# Side-chain swaps in a minibinder against D-amino-acid oxidase

This site on a gammaproteobacterial D-amino-acid oxidase posed a problem of mixed chemistry. A helix bearing valine, leucine and tyrosine side chains ran between a polar loop and a charged arginine, so a partner had to cover a greasy surface while accommodating groups that prefer water. The binder was a helical protein of 91 residues. All structures and binding effects here were computed, not measured, and may be mistaken.

Target sequence: MKNAAVVGAGVMGCLLALRLQKEGWQVTLFEAETSFNNCSFAAAGLLAPLSELDKAEQVIFSLGMESVDTLWKLILNQLTDPIYFRQEGSLVVHHPQDKAEWQQFSTRIVNKLSDSCYQLLTQDTLSQLEPELNQFKVGYYFPKEAQLDNQALLLALKKHLCQQGVIWREQTFVAHLHSGQVATAKESYVFDFVFDCRGIGAKSTFANLRGLRGELIWLHAPEVRLQRPIRFLHPRYNIYIVPRPNSYYLVGASELETEDPSPISVRTTLELLTAVYYVHRGFAEARIIKTVTHSRPTLVHHQPRIKYAKQLIAVNGLYRHGFLIAPALVEEIIRGLKSNQKDICYPELWEAYS

Starting design: NEERIRAARRGIRRFQRFLRELERETGDDANSRFIRNLVRQLISMIRQYLAAFQRGEGSEAQYDELQDDRIDDIIAMLREFLAMYKEQRRQ

Structure prediction before any mutation:
């Protein structure tokens, strides 16, 4: 039986471990923390390949559509625990004073997507879709977009992987790795293959890897009844409002060029709360349940990169698109692994170790 | 350490004063209540900074947010939102 190390327990590492087990590998997963204290657990679980094409590269759209159309449902069906997953679309609305931003969004969407991928809504059709947003006169609806409970998913993945025989080494910082080897402070381990999924922890491997700080707020808002994710075009950020069961809402996110790990700033708190109140006045009495900061591993052009050597594959730079693109990236990595990089679909993502 | 604790205490006092001004200047409409509640949340955030600084924790970024020019900017932003919201009378 071939054995593999997967280093990192974010969404990329967990899904790769799942897929490797299906291929018959014995998997050992290394994670530096005891709980999910990572970018994947801090995320919002938004699966928006269509509305993200506004500013994202075409490769992100291609990976995202494969993931949303097919792969997420296959992954979720493997888990015994039910995971909150809704494919009921998303809605993009704008502040009336941001007409230039709205026009640019509209132009990019219309030029990049076929008419069947979106609907331009009037006030009446928007109100039928989201009865509590009747103050907005126009919006874009993207019916194929989805969301999932990322925290429940990661917990269910860990449970499933452990039940299936994955050796899960928590609180085990990997100081060095290379082809077929993983070194911790205590000892070195030999594997038939090593997969580096360390995110921001892999700066030595990925030139120009940097952390982009994201900040978001969890609200409990029992006076608000939104059915689907809402993206509100705002002068400073792309702000999303992601509904969860029991009247919980995730509101985010800032994107700052810093790796500062401190709690959410006062400025970001004000900007998120004023924007969400503008969207729905029922948020006036919402309770702040918690705030979250995290560091998004980011490469040039916000594109992921796959590096390979004889017994090593490293993947990084998922940026804010981790849940959107990770399933398709896993399939791409497996195609490359099984074909010695000959049967790959996204050659622009691959780079040999120098 | 002591400088960070002093900055947090000053910030709390500045926002408490601002809250009292708003209580005198605004009524019971939903927008005014929202802004006053937002100021209460900011005070709570700064109290958390204070507690962290007292434990020898906290960051330079948290301290930088408490500088006078940064607090001035936040107060100006809140007054701008309040003024903008009072023109938002809809059904």
């Amino acid at each position: 039986m071939k054995n593999a190390a997967v280093v990192g327990a974010g969404v990329m590492g967990c899904l790769l471990a799942l897929r490797l087990q299906k291929e018959g590998w014995q998997v050992t997963l290394f994670e530096a923390e005891t709980s999910f204290n990572n970018c994947s657990f801090a995320a919002a679980g938004l699966l928006a390949p269509l509305s993200e094409l506004d500013k994202a590269e075409q490769v992100i759209f291609s990976l995202g559509m494969e993931s949303v159309d097919t792969l997420w449902k296959l992954i979720l069906n493997q888990l015994t625990d039910p995971i909150y997953f809704r494919q009921e679309g998303s809605l993009v609305v704008h502040h009336p004073q941001d007409k230039a931003e709205w026009q640019q969004f509209s132009t990019r969407i219309v030029n990049k997507l076929s008419d069947s991928c979106y609907q331009l809504l009037t006030q009446d059709t928007l109100s039928q879709l989201e009865p509590e947003l009747n103050q907005f006169k126009v919006g874009y609806y993207f019916p194929k977009e989805a969301q999932l409970d990322n925290q429940a998913l990661l917990l269910a993945l860990k449970k499933h992987l452990c039940q299936q025989g994955v050796i899960w080494r928590e609180q085990t910082f990997v100081a060095h790795l290379h082809s077929g080897q993983v070194a911790t402070a205590k000892e070195s381990y030999v594997f038939d293959f090593v997969f580096d999924c360390r995110g921001i922890g892999a700066k030595s491997t990925f030139a120009n890897l940097r952390g982009l700080r994201g900040e978001l707020i969890w609200l409990h808002a029992p006076e608000v009844r939104l059915q689907r994710p809402i993206r509100f075009l705002h002068p400073r950020y792309n702000i999303y409002i992601v509904p969860r069961p029991n009247s919980y809402y995730l509101v985010g996110a800032s994107e700052l060029e810093t790796e500062d790990p401190s709690p959410i700033s006062v400025r970001t708190t004000l900007e998120l709360l004023t924007a969400v109140y503008y969207v729905h006045r029922g948020f006036a009495e919402a309770r702040i349940i918690k705030t979250v900061t995290h560091s998004r591993p980011t490469l040039v052009h916000h594109q992921p990169r796959i590096k390979y050597a004889k017994q090593l594959i490293a993947v990084n730079g998922l940026y804010r698109h981790g849940f959107l693109i990770a399933p398709a990236l896993v399939e791409e990595i497996i195609r490359g692994l099984k074909s010695n990089q000959k049967d790959i679909c996204y050659p622009e993502l691959w780079e040999a170790y120098s | 350490n002591e400088e960070r604790i002093r900055a947090a205490r000053r910030g709390i006092r500045r926002f408490q004063r601002f809250l009292r001004e708003l209580e005198r200047e605004t009524g019971d409409d939903a927008n005014s209540r929202f802004i006053r509640n937002l100021v209460r949340q900011l005070i709570s955030m700064i109290r958390q900074y204070l507690a962290a600084f007292q434990r020898g924790e906290g960051s330079e970024a948290q301290y930088d947010e408490l500088q006078d020019d940064r607090i001035d900017d936040i107060i100006a932003m809140l007054r701008e939102f309040l003024a903008m919201y009072k023109e938002q009378r809809r059904q």

In the starting model, binder helix 2 laid F34, L38, L42 and M45 along the target's hydrophobic stretch, including V266, L270 and L273. Helix 4 ran alongside, reaching from target R267 to Y278, and helix 3 met the target's loop at S262 and S265.

## Q62F

Grafting Q62F onto the starting design greatly loosened its predicted grip on the target. Binder Q62, in helix 3, had rested against target S262, and the mutant gave no reliable bound arrangement. A bulky nonpolar ring may have been a poor neighbour for that polar loop.

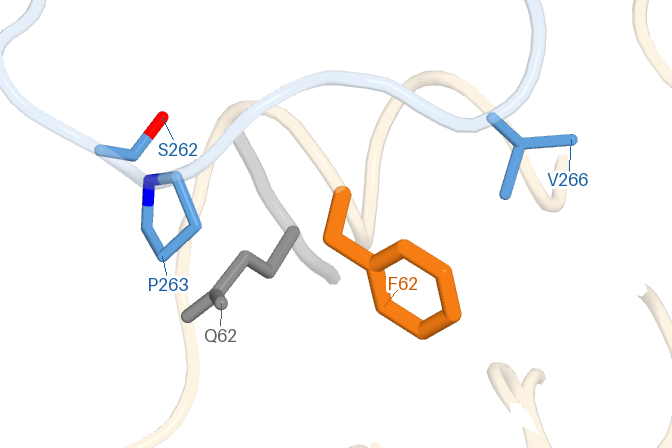
Q62F beside target S262, P263 and V266, with the old side chain in gray, the new one in orange and target residues in blue. Each close-up shows one of several predicted models, with close polar atoms joined by dashes; the text counts only contacts that most of the models share.

## Q62N

Modelled binding strength for the Q62N mutant seemed far lower than for the start. Asparagine kept the amide but shortened the side chain, and the binder could no longer be placed with confidence. In this background, the contact with target S262 may have depended on glutamine's reach.

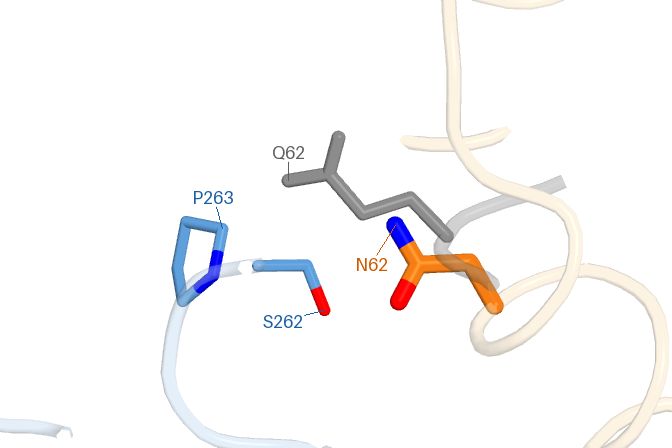
Q62N near target S262 and P263.

## A61R+Q62N+L78F

The prediction for A61R+Q62N+L78F was that binding went sharply down. Binder A61 had grazed target D260 and S262, while L78 in helix 4 had leaned on target L270. No dependable complex emerged. Q62N alone had already fared as badly, so the effects of the two larger side chains remained unknown.

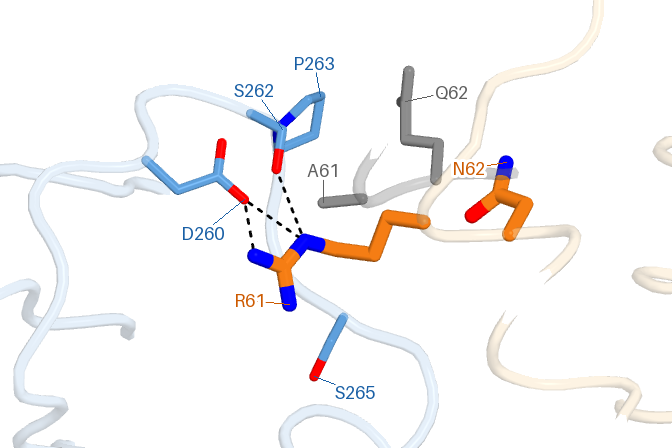
A61R and Q62N with target D260, S262, P263 and S265.

## Y49K+Y85F

Adding Y49K+Y85F to the start left its predicted grip about unchanged. Binder position 49, in helix 2, stayed at the fringe of target I264 and V266. In helix 4, F85 lacked the hydroxyl that had hydrogen-bonded to the backbone of target T274, but its ring lay against T274, Y277 and Y278. Broader ring contact may have offset the lost bond. Neither swap was kept.

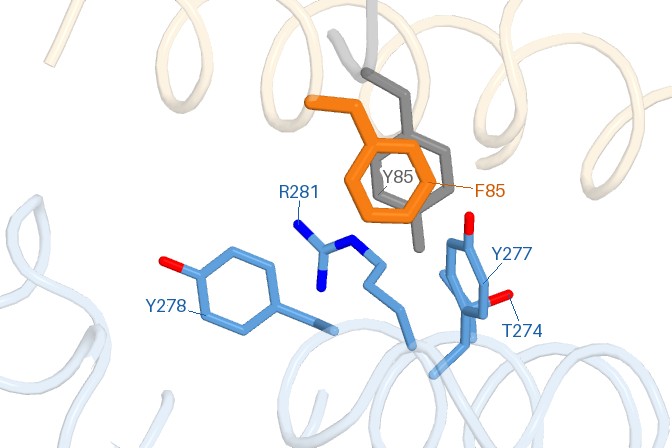
Y85F among target T274, Y277, Y278 and R281.

## L38F+E65G+F81W

Computed binding strength for L38F+E65G+F81W was far lower than for the start. Binder L38 had covered target L270 and L273, E65 had met S265, and F81 had sat against T274. The mutant had no trustworthy placement. Larger rings could have crowded the interface and glycine could have destabilized helix 3, but this mutant did not separate those effects.

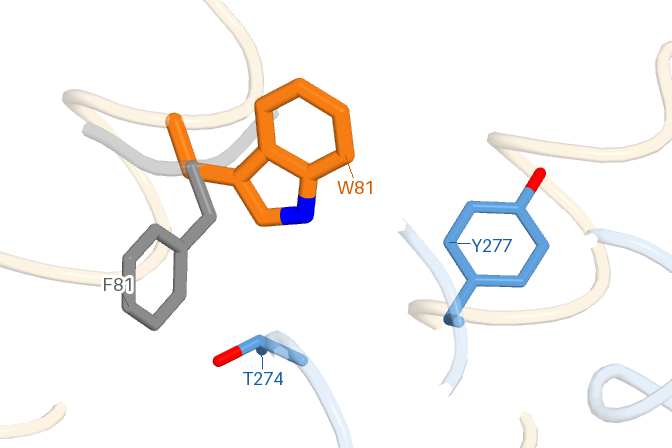
F81W, laid onto the earlier design's pose, with target T274 and Y277.

## E65Q+I74A

For E65Q+I74A, predicted binding was down relative to the start. Binder Q65 still lay against target S265. In helix 4, I74 had brushed target V266, R267 and L270, whereas alanine only skimmed L270. Either the lost hydrophobic bulk or the removal of a negative charge near target R267 could have been responsible.

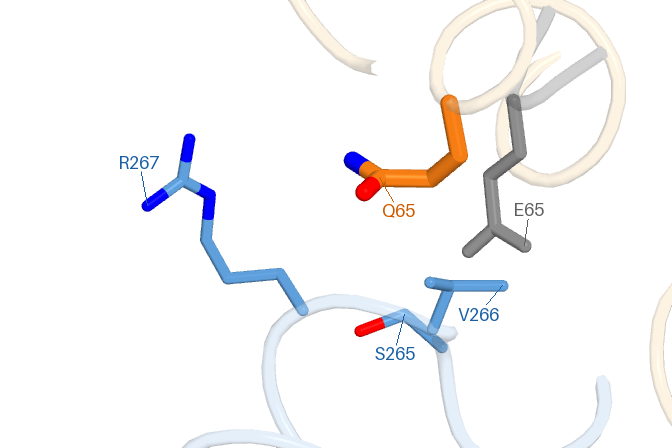
E65Q beside target S265, V266 and R267.

## S59L+D73N

Putting S59L+D73N into the start loosened its modelled grip. Binder S59, in a loop, had made light contact with target D260 and S262, while leucine found no steady partner. N73 remained at the edge of target R267 but lacked aspartate's complementary charge. Binder M45 also lost contact with target T269. Any of these changes might have contributed.

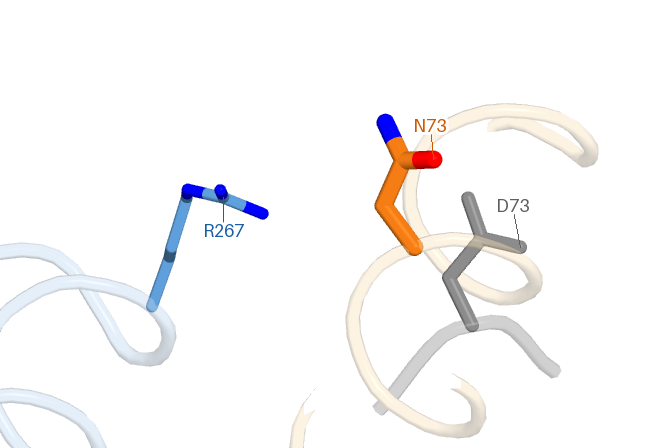
D73N next to target R267.

## F34I+Q62I+L78F

Predicted binding strength for F34I+Q62I+L78F fell far below that of the start. Binder F34 had spanned target L273, T274, Y277 and A284, a patch that isoleucine would probably cover less well. However, the swaps also altered the residues facing target S262 and L270, and with no credible complex to inspect, the loss could not be assigned to any one of them.

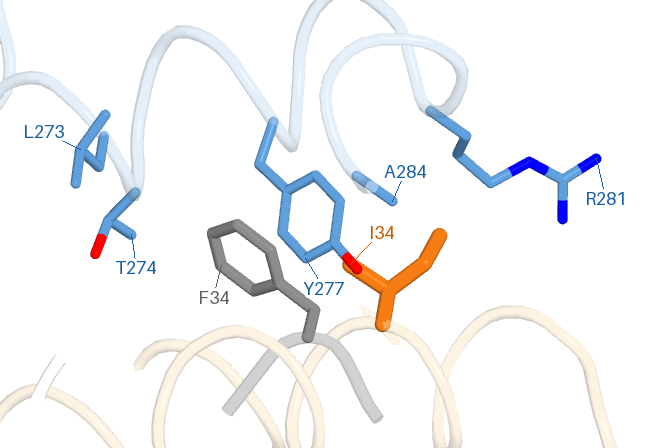
F34I with target L273, T274, Y277, R281 and A284.

## L38F

The computed call for L38F alone was that binding dropped steeply. Binder L38 had nestled against target L270 and L273 in the middle of the interface, and with phenylalanine there the binding arrangement became uncertain. The space probably could not take a rigid ring. This swap was enough to produce a loss like that of L38F+E65G+F81W, although that did not clear the other two.

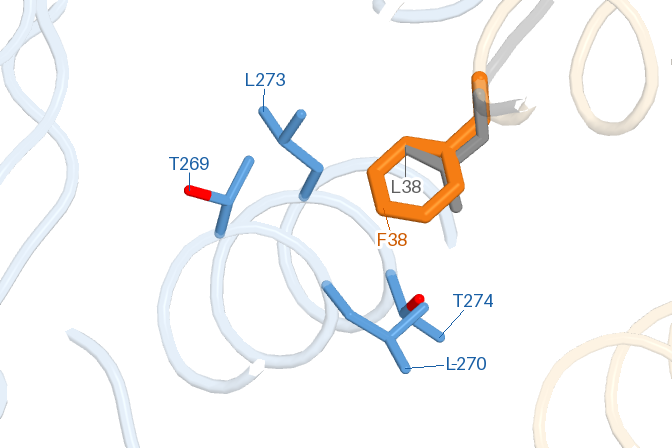
L38F facing target T269, L270, L273 and T274.

## I74L

Grafting I74L onto the start greatly improved its predicted grip. Where isoleucine had made only glancing contact, leucine settled against target R267 and L270. The two side chains are the same size, so the gain probably came from shape: leucine branches farther from the backbone and also suits a helix better. This mutant became the best design so far.

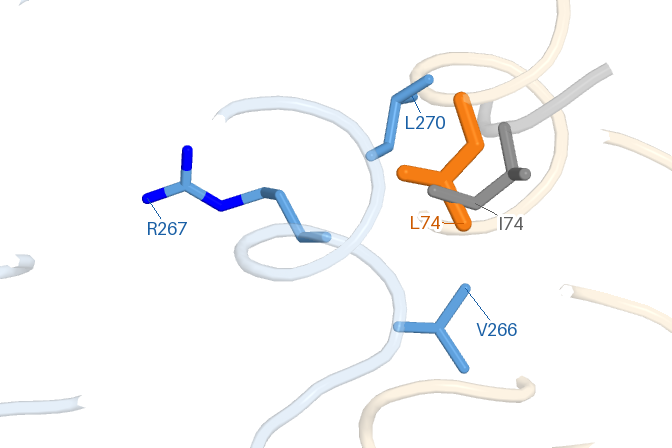
I74L against target V266, R267 and L270.

## L42A+R89D

Modelled binding strength for L42A+R89D seemed higher than for the best design so far. Binder R89, in helix 4, had lacked a steady partner, whereas D89 formed a salt bridge with target R281. In helix 2, L42 had rested on target V266, and A42 met L270 instead.

Elsewhere, binder Y49 gained a hydrogen bond to the backbone of target V266. Binder F34 and Q41 lost contact with target T274 and I288 respectively, and binder S59 lost a hydrogen bond to target S262. The new charge pair was a plausible source of the gain, but it was not tested alone. Both swaps were carried forward.

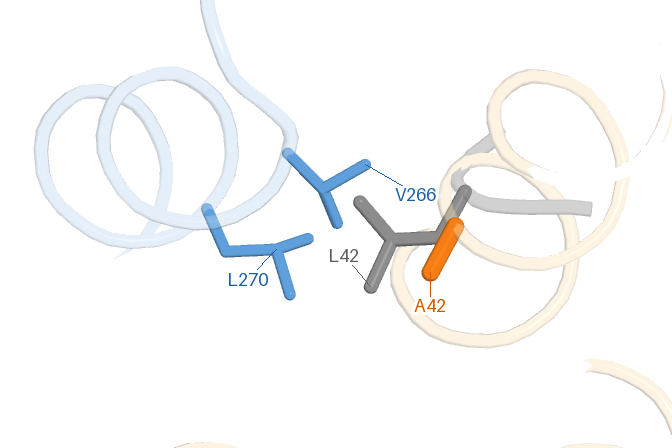
L42A near target V266 and L270.

## Q41L+F81H+Q88M

The prediction for Q41L+F81H+Q88M was that binding went up from the best design so far. Binder L41 remained peripheral, grazing target L273 as well as T269 and I288. H81 held on to target T274 but gave up the contacts F81 had made with H234 and Y237. M88 stayed against target Y278 without glutamine's hydrogen bond to R281, and binder Q62 regained contact with target S262.

More hydrophobic side chains at binder positions 41 and 88 may have helped, though the contacts did not clearly explain the gain. All three swaps were kept.

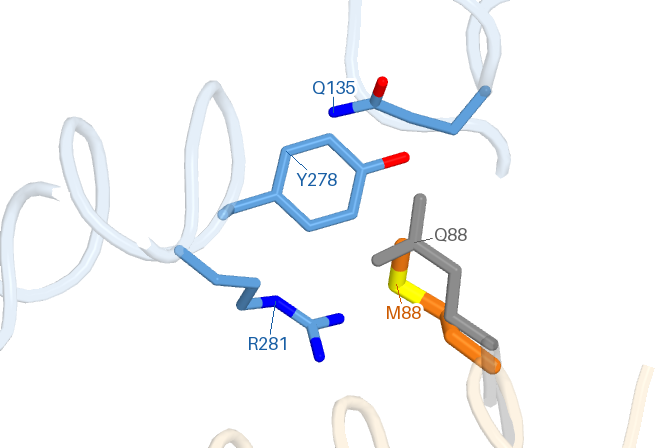
Q88M with target Q135, Y278 and R281.

## Q62N+D73N

Adding Q62N+D73N to the best design so far left its predicted grip essentially unchanged. Binder N62 only brushed target S262, and N73 had no lasting contact. Binder A61 slipped off target D260, while binder R70 came near the like-charged target R267. Q62N had been very costly in the starting design, so the remodelled interface may have relied less on that position. These swaps were not kept.

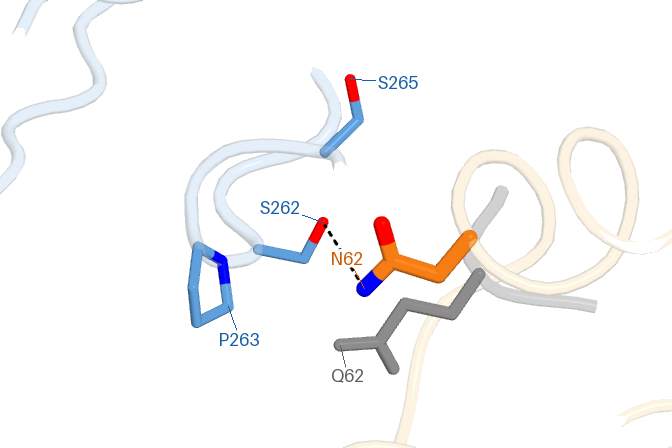
Q62N beside target S262, P263 and S265.

## Q41L+L42A+I74L+F81H+Q88M+R89D

The best design overall combined these swaps. It was predicted to bind far better than the start, and its interface was modelled with confidence.

Final design: NEERIRAARRGIRRFQRFLRELERETGDDANSRFIRNLVRLAISMIRQYLAAFQRGEGSEAQYDELQDDRIDDLIAMLREHLAMYKEMDRQ

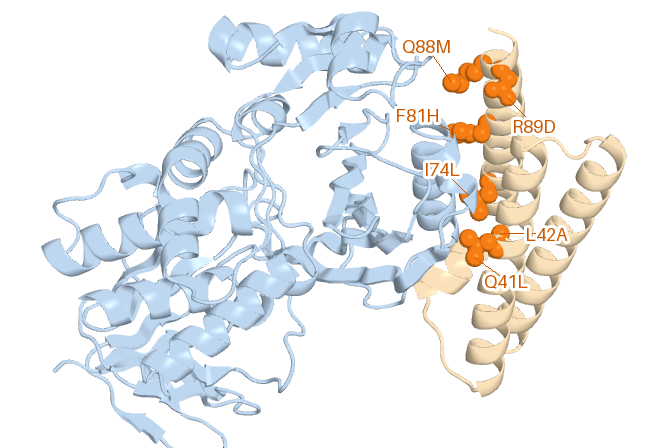
The final complex, with the target in pale blue, the binder in pale orange and side chains that differ from the start as orange spheres.

## What the target wanted from a binder

The predictions favored a closely fitted hydrophobic centre. Binder L38 covered target L270 and L273, and L74 covered V266, R267 and L270. Leucine was the preferred side chain at both, as single swaps showed. Binder F34, M45 and M77 extended this surface, though none was varied alone.

Toward target Y277, Y278 and R281, the favored design offered a hydrogen-bonding N31, methionines at 84 and 88, an aromatic ring at 85 and an acid at 89. Support for M88 and D89, as for L41, A42 and H81, came only from combined swaps. Along the target's loop, it retained Q62 against target S262 and E65 against target S265.

The predictions argued against phenylalanine at binder position 38 or 62, and against shortening Q62 unless the rest of the interface could compensate. More tentatively, they discouraged trimming position 74 to alanine while neutralizing E65, or placing leucine at 59 while neutralizing D73.